A computed minibinder for a bacterial uridine kinase

The target was a bacterial uridine kinase, an enzyme that phosphorylates uridine in pyrimidine salvage; the chain shown may be one domain of it. The binder was an 80-residue minibinder, changed step by step, with every step tried on the running best. Structures and outcomes alike came from computer prediction, and nothing here was measured at the bench.

Target sequence: MDKITIIGIAGGTGSGKTTVVKKIVQALPPHYVAVVPQDSYYNDTTAMTEDERRAINFDHPDAFDWKLLIRQISDLREGRAVEQPTYSYLLCNRLPETVHVEPKPVIIIEGIMALLNKKLRDMMDLKIFVDADPDERLIRNIQRDTIDRGRTVSMVVDRYLKVLKPMHEQFIEPTKRHADLIIPQGGENVKGIGILCKYIEGLVPVDE

Starting binder: NKELERLKELMQEIFDELLKEYAEDFSEEQIIGFLKDAYDYKKGKKKRFNAEGILQYMASELLAFASLYDEYEKVKKKLQ

A model of the two together, with the target as the first chain:
């Protein structure tokens, strides 16, 4: 494989970054894209006590296995297949199963903190931040969490104010300055996403 | 019987979320096929679990469903 294009896509929870990834995948030929969801790389919690697991801040940089993520992106860039971890929120831990991922012409790293780590950023050919207004992100978070039926609006708002908002302001929003492109209005920005997709199509070989 | 019911509820919850979240990406028949592939991998009928593109977002849910189904079959077998 002659050249592999690495794209980083970040944005806050509820920003629509997954929608942007789906649009890029759909715009490229079949089998051209390997996706690397950062959420698959939460730390192994097997050695943790129940109290330690309850205290995990999944919106903090320390929750991610950066060493594994950086190693696997480096391996993919060098043309080596990787065994991508899987993470279950149901079990609060990694699953024993992995996903076999072959190197592809395009590798998309997607996650709330995809642009935070300098070593990972330095491997990227394109850095994108998917932006959405804080009120729209909060509304999407409320709608999603209350559908689980175990949470009241009051509980969701309280966690947002105490955890999600401070972590976003401290660790996620500042990474926007590293982006080559900012996509406002998230997945609803059809024209902006369209321009991005045309640019990405021009980065990859059409015939190979 | 209560454990079988709990396992069914968990599997149904995962299935409903997959249908809802990926309705514009995949048909119900395709999603059922992905679940079958994950179970085949869990049972050793495949050496690797492969996923590309959008399917990679589903991998953890597919494999969790496969684990729940494996447990369901074990419990069901004990009741026979």
């Amino acid at each position: 494989m002659d050249k592999i294009t690495i794209i980083g896509i970040a944005g806050g929870t509820g920003s629509g970054k997954t929608t942007v990834v789906k649009k890029i995948v759909q715009a490229l030929p079949p089998h051209y894209v390997a996706v690397v969801p950062q959420d698959s790389y939460y730390n192994d919690t097997t050695a943790m006590t129940e109290d330690e697991r309850r205290a995990i801040n999944f919106d903090h940089p320390d929750a991610f296995d950066w060493k594994l993520l950086i190693r696997q992106i480096s391996d993919l860039r060098e043309g080596r297949a990787v065994e991508q971890p899987t993470y279950s929120y149901l079990l609060c831990n990694r699953l024993p199963e992995t996903v076999h991922v072959e190197p592809k012409p395009v590798i998309i790293i997607e996650g709330i903190m995809a642009l935070l780590n300098k070593k990972l950023r330095d491997m990227m050919d394109l850095k994108i931040f998917v932006d959405a207004d804080p009120d729209e992100r909060l509304i999407r978070n409320i709608q999603r969490d209350t559908i689980d039926r175990g949470r009241t609006v009051s509980m969701v708002v309280d966690r947002y104010l105490k955890v999600l908002k401070p972590m976003h302001e401290q660790f996620i929003e500042p990474t926007k300055r590293h982006a080559d492109l900012i996509i406002p209005q998230g997945g609803e920005n059809v024209k902006g996403i369209g321009i991005l997709c045309k640019y990405i199509e021009g980065l990859v070989p059409v015939d190979e | 019987n209560k454990e079988l019911e709990r396992l069914k509820e968990l599997m149904q919850e995962i299935f409903d979320e997959l249908l809802k979240e990926y309705a514009e990406d995949f048909s119900e028949e395709q999603i059922i096929g992905f679940l079958k592939d994950a179970y085949d991998y869990k049972k050793g009928k495949k050496k690797r679990f492969n996923a590309e593109g959008i399917l990679q977002y589903m991998a953890s849910e597919l494999l969790a469903f496969a684990s729940l189904y494996d447990e369901y079959e074990k419990v069901k077998k004990k009741l026979q």

The site on the target combined several surfaces. One was a helix carrying T18, V21, K22 and V25. Beside it ran strands with V33 to P37 and V99 to V101, largely greasy but with polar H100 among them. Around these lay loops holding T86 to L90 and L95 to T98. Charge was scattered over the site: K22 and K104 were positive, E97, E102 and E110 negative.

The starting binder met this site with three helices and a short strand. In helix 1, its L10 lay against the target's L90, and its D25 formed a salt bridge with K22. In the strand, its F49 covered V99 and shared a backbone hydrogen bond with H100. In helix 3, its Q56 and Y57 faced V35, while its S60 and L63 reached the T86 to E97 side.

1. Consider E21D/S60E/A64T. Relative to the running best, here the starting binder, the predicted affinity for the target was neither raised nor lowered, so the start was kept. D21, in helix 1, touched the target's K22 as lightly as E21 had. In helix 3, S60 had hydrogen-bonded to the backbone of Y87; E60 rested on S88 instead. T64 made the same faint contact with L95 as A64. One polar contact had been exchanged for another, which may be why little changed.

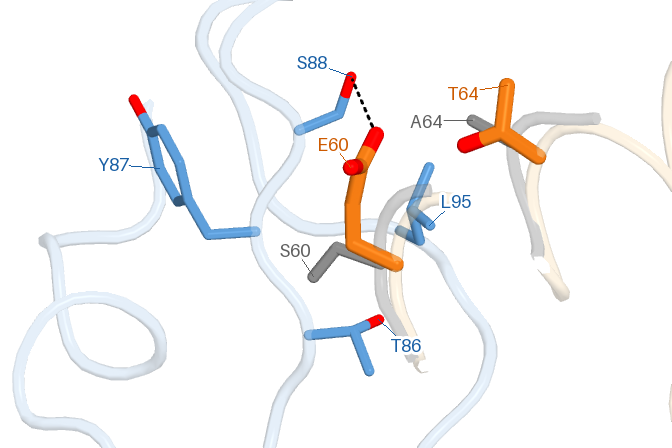
Close-up of S60E and A64T, with the old side chains in gray, the new ones in orange, and the target's T86, Y87, S88 and L95 in blue. These views use one predicted model apiece and draw its polar contacts as dashes; a bond that most other predictions lack is treated as absent in the text.

2. The A51L mutant was predicted to bind the target more avidly than the running best, and it became the new running best. Position 51 sits in the binder's strand. A51 had only grazed the target's V99 and H100, whereas L51 lay firmly against V99. The neighboring N50 also gained a hydrogen bond to the backbone of H100, although Q56 lost its own to the backbone of V35. A likely reason is that leucine offered the greasy V99 more surface than alanine could.

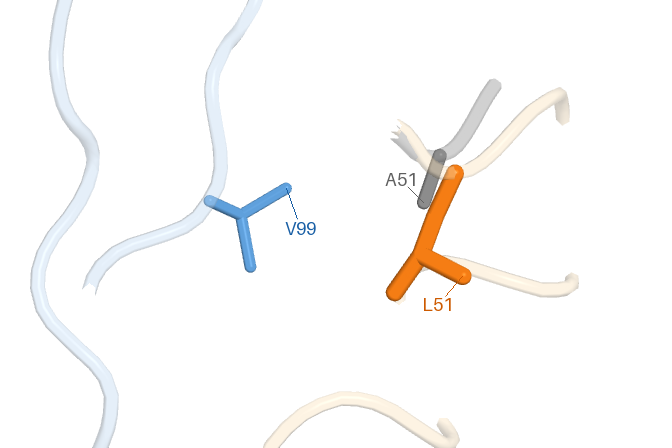
Close-up of A51L beside the target's V99.

3. The interface with the target after E17W/D25T/S67Y was plausibly less stable, by prediction, and the running best stayed. In helix 1, E17 had formed a salt bridge with the target's R149, and W17 merely brushed D148. D25 had paired with K22, and T25 only grazed Q26. In helix 3, Y67 gained contact with L91. E21 picked up a salt bridge with K22, but two others had gone. Losing those charge pairs may have cost the design, though the three replacements were not separated.

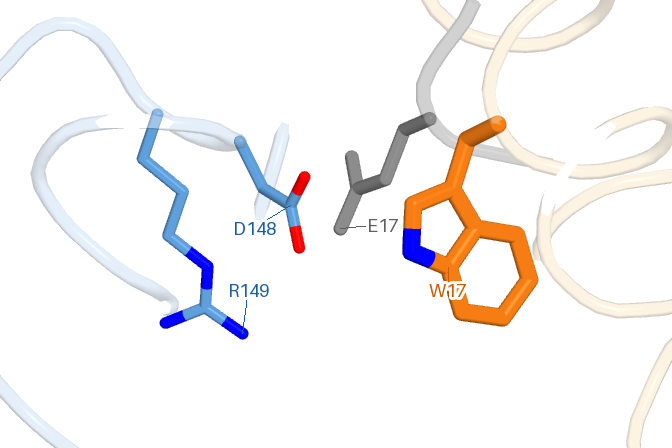
Close-up of E17W with the target's D148 and R149.

4. Upon A64E, the complex with the target was predicted to form more readily, and the replacement was carried forward. Position 64 lies in helix 3, facing the target's loop around S88 to L95. A64 had made only slight contact with S88 and L95. E64 hydrogen-bonded to S88 and lay against L90. The longer side chain probably helped by reaching target residues that alanine could not.

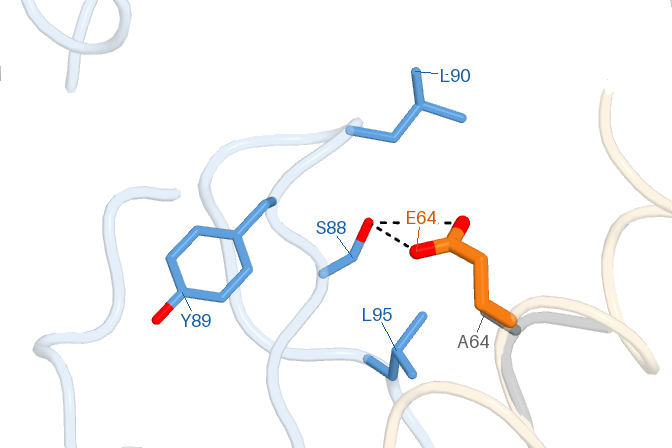
Close-up of A64E with the target's S88, Y89, L90 and L95.

5. Consider F49M/Y57H/E64K. Relative to the running best, the predicted affinity for the target was lowered by a wide margin, and the running best stayed. The model did not settle on a trustworthy pose, so there were no new contacts to compare. At stake were F49's place on V99 in the strand, the hydrogen bond from Y57 to E110 together with its broad contact around V35, and E64's hold on S88 and L90. With all three changed at once, the contacts could not say which replacement did the damage.

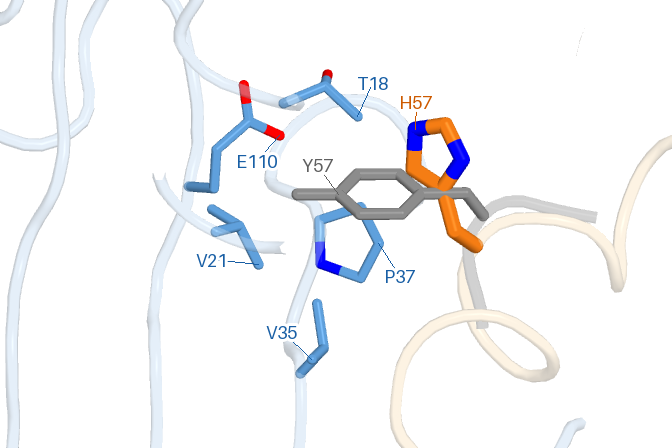
Close-up of Y57H, the variant laid onto the earlier design's pose, with the target's T18, V21, V35, P37 and E110.

6. The L63S mutant was predicted to bind the target far less avidly than the running best, which therefore stayed. Position 63 is in helix 3. L63 had lain against both T86 and E97 of the target; S63 kept T86 and let go of E97. Elsewhere, S60 gained contact with Y87, while N50 lost its hydrogen bond to the backbone of H100. Serine is smaller and more polar, so it probably buried less greasy surface here, though the contacts lost look modest for so large a drop.

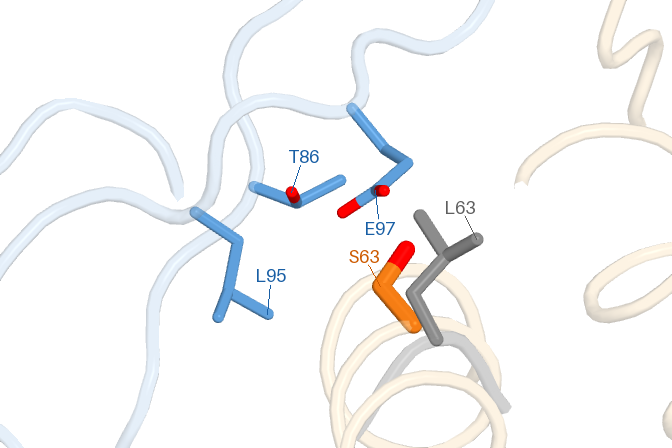
Close-up of L63S with the target's T86, L95 and E97.

7. The interface with the target after S67N was plausibly as stable as before, by prediction, and the running best was left unchanged. Position 67 lies near the end of helix 3. S67 had scarcely met the target's E97, while N67 hydrogen-bonded to it. Asparagine's amide suits a carboxylate partner, yet the extra bond brought no visible gain. Perhaps a single polar contact here was worth little.

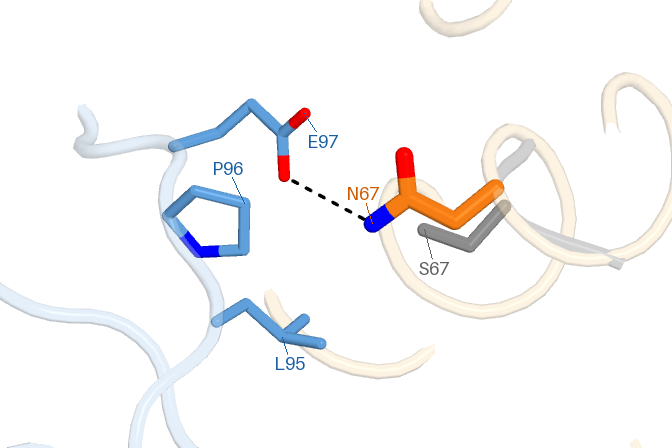
Close-up of S67N with the target's L95, P96 and E97.

8. Upon F49M, the complex with the target was predicted to form less readily, and the running best stayed. In the strand, M49 kept the backbone hydrogen bond with H100 but lost the side-chain contact with V99 that F49 had made. N50 also lost its contacts with H100. Gains appeared elsewhere, including contact between Y22 and the target's K22 and a hydrogen bond from Q56 to the backbone of V35. The lost cover over V99 is a plausible cause, since the backbone bond survived.

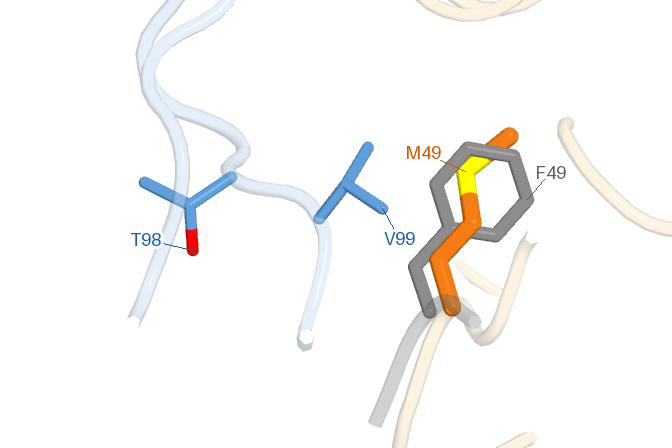
Close-up of F49M with the target's T98 and V99.

9. Consider N50E/Y57L/S67N. Relative to the running best, the predicted affinity for the target was raised, and all three replacements were carried forward. In the strand, E50 still lay against H100 but gave up N50's hydrogen bond there, and it sat near E102, a like charge. In helix 3, L57 kept only V35 from Y57's wide set of contacts and lost the hydrogen bond to E110. N67 bonded to E97, as it had in step 7 without any gain by itself. In helix 1, E21 and Y22 gained contacts with K22, and D25 gained a hydrogen bond to Q26. The local contacts did not readily explain the improvement, and the credit could not be divided.

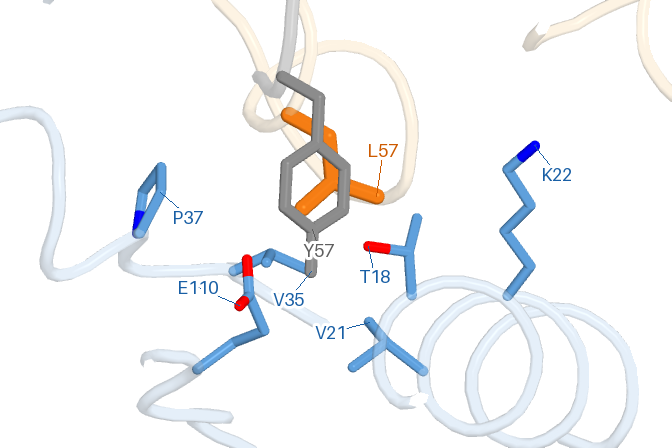
Close-up of Y57L with the target's T18, V21, K22, V35, P37 and E110.

10. The L57M mutant was predicted to bind the target just as the running best did, so the running best stayed. In helix 3, L57 had lain against V35 alone, while M57 also reached T18 and V21. S60 gained contact with Y87 as well. Both side chains are greasy and similar in size, which may be why they ranked alike. The added contacts earned nothing visible.

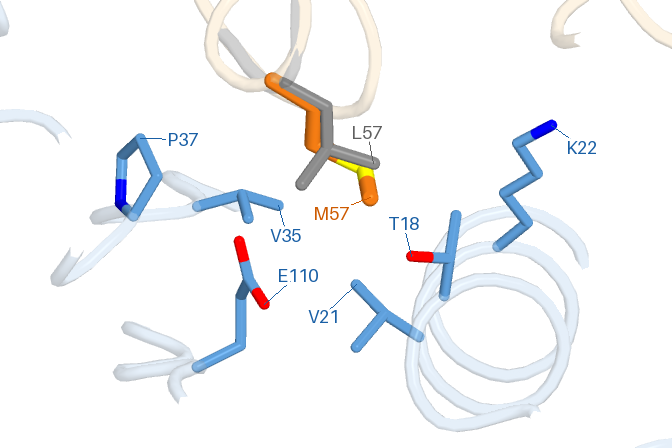
Close-up of L57M with the target's T18, V21, K22, V35, P37 and E110.

11. The interface with the target after A59R was plausibly less stable, by prediction, and the running best stayed. A59, in helix 3, had made only faint contact with T86 and V99. R59 made much more: hydrogen bonds to Q84 and to the backbone of V35, and contact with P37 and V99. Meanwhile L51 lost both its hold on V99 and its backbone hydrogen bond with H100, and D25 lost some contact with K22. The bulky, charged arginine may have gained its own contacts at its neighbors' expense.

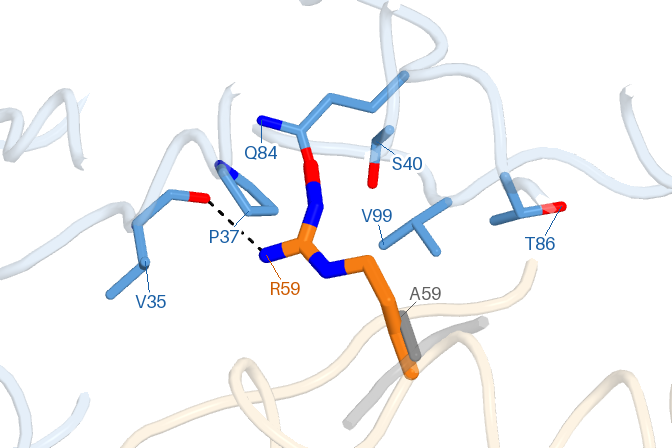
Close-up of A59R with the target's V35, P37, S40, Q84, T86 and V99.

12. Upon K20Y/Q56I/E64A, the complex with the target was predicted to form less readily, and the running best stayed. In helix 1, Y20 found R144 and D148, where K20 had held nothing steadily. In helix 3, Q56 had hydrogen-bonded to Q84 and to the backbone of V35; I56 kept contact with V35 but neither bond. A64 lost E64's hydrogen bond to S88 and its contact with L90. L51 also let go of V99 and H100. Isoleucine's side chain cannot hydrogen-bond, which may have contributed, but the three replacements were not separated.

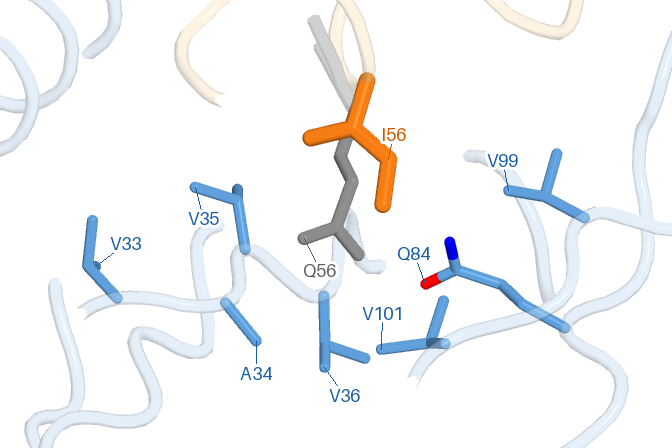
Close-up of Q56I with the target's V33, A34, V35, V36, Q84, V99 and V101.

13. Consider F49L. Relative to the running best, the predicted affinity for the target was neither raised nor lowered, and the running best stayed. In the strand, L49 kept both of F49's contacts: the side chain against V99 and the backbone hydrogen bond with H100. Y41 gained a hydrogen bond to the backbone of T98, while R48 lost its salt bridge with E102. Leucine is also greasy, and keeping V99 covered may have been enough without an aromatic ring.

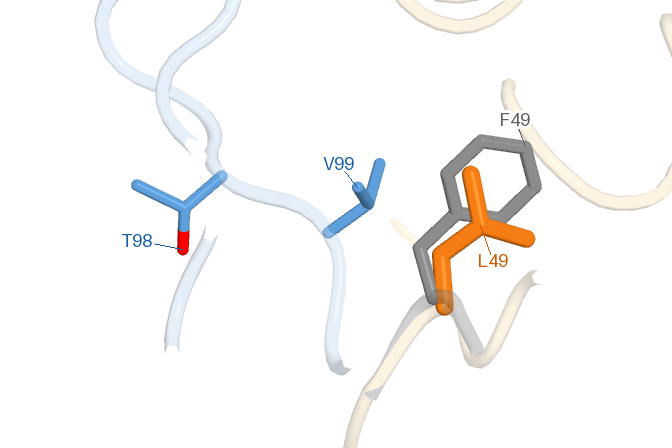
Close-up of F49L with the target's T98 and V99.

14. The L51V mutant was predicted to bind the target far less avidly than the running best, which stayed. L51, in the strand, had covered V99 and shared a backbone hydrogen bond with H100. With V51 the model gave no pose worth trusting, so no replacement contacts could be read. Valine is smaller than leucine and might cover V99 less well. Yet the starting binder had carried the still smaller alanine here, so size alone does not explain so large a fall.

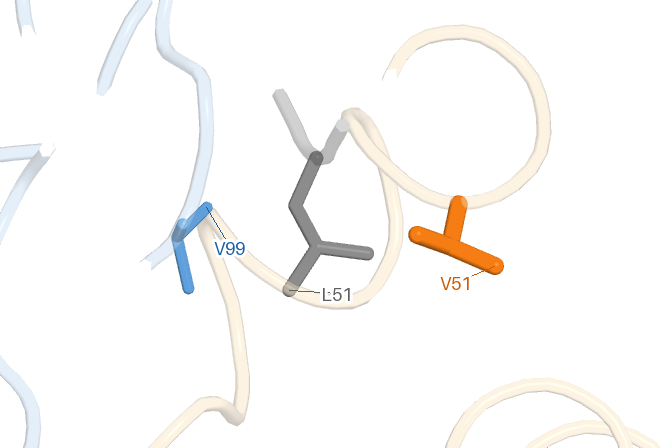
Close-up of L51V, the variant laid onto the earlier design's pose, with the target's V99.

15. The interface with the target after E64K was plausibly as stable as before, by prediction, and the running best stayed. In helix 3, K64 lost E64's hydrogen bond to S88 but remained against L90. The two residues carry opposite charges, so charge seemed to matter little at this spot. A side chain long enough to reach L90 may have mattered more.

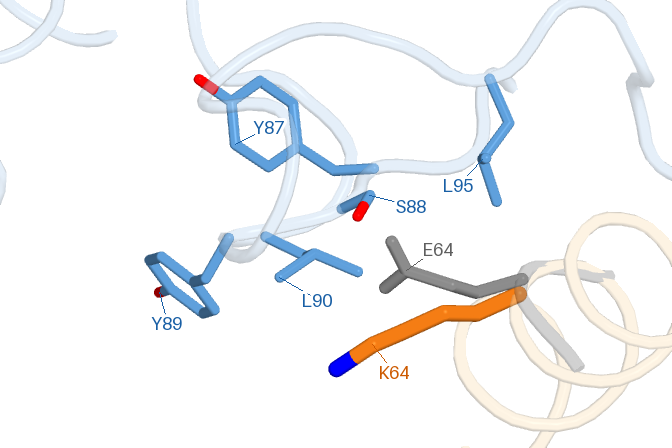
Close-up of E64K with the target's Y87, S88, Y89, L90 and L95.

16. Upon F49W/E50K/Q56V, the complex with the target was predicted to form less readily, and the running best stayed. In the strand, W49 kept F49's contacts with V99 and H100, and K50 exchanged a like-charge approach to E102 for a salt bridge. In helix 3, V56 touched V35 and P37 but lost Q56's hydrogen bonds to Q84 and to the backbone of V35. Backbone hydrogen bonds from L51 to H100 and from G53 to V33 also disappeared. Valine's inability to hydrogen-bond through its side chain is one possible cause, though the replacements came together.

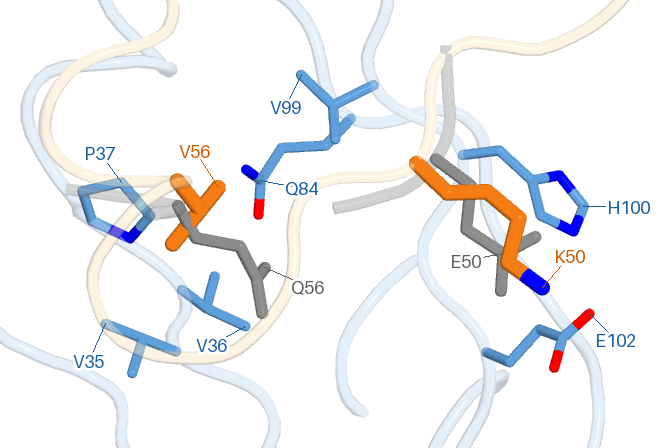
Close-up of Q56V and E50K with the target's V35, V36, P37, Q84, V99, H100 and E102.

After the last step, the overall best was the design from step 9, carrying A51L, A64E, N50E, Y57L and S67N. It was predicted to be far better than the starting binder.

Final binder: NKELERLKELMQEIFDELLKEYAEDFSEEQIIGFLKDAYDYKKGKKKRFELEGILQLMASELLEFANLYDEYEKVKKKLQ

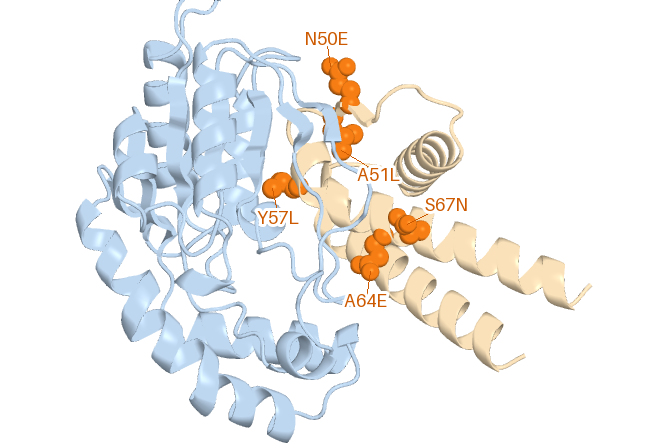
The whole final complex, with the target in pale blue, the binder in pale orange, and the side chains that differ from the start shown as orange spheres.

What, then, did this target want from a binder? The predictions favored a greasy strand against V99. Leucine at 51 did better than alanine and far better than valine. At 49, phenylalanine and leucine ranked alike, while methionine, which lost V99, fell behind.

In helix 3, they favored leucine at 63 over serine, by a wide margin. At 57, leucine and methionine were equally good against V35. Position 59 was better left small, since arginine ranked worse despite its many new contacts. At 64, a long side chain reaching L90 seemed useful, whether glutamate or lysine.

Some lessons stay tentative. Glutamine at 56, with its hydrogen bonds to Q84 and the backbone of V35, looked worth keeping, because both greasy substitutes appeared in weaker designs, though never alone. The same caution applies to acidic residues at 17 and 25, facing R149 and K22. Glutamate at 50 arrived in a winning group and was never tested singly, and asparagine at 67 showed no benefit alone.

The predictions advise against uncovering V99, shrinking L63, or crowding position 59. They also warn against counting contacts as gains in themselves: several replacements added some and ranked no better, or worse.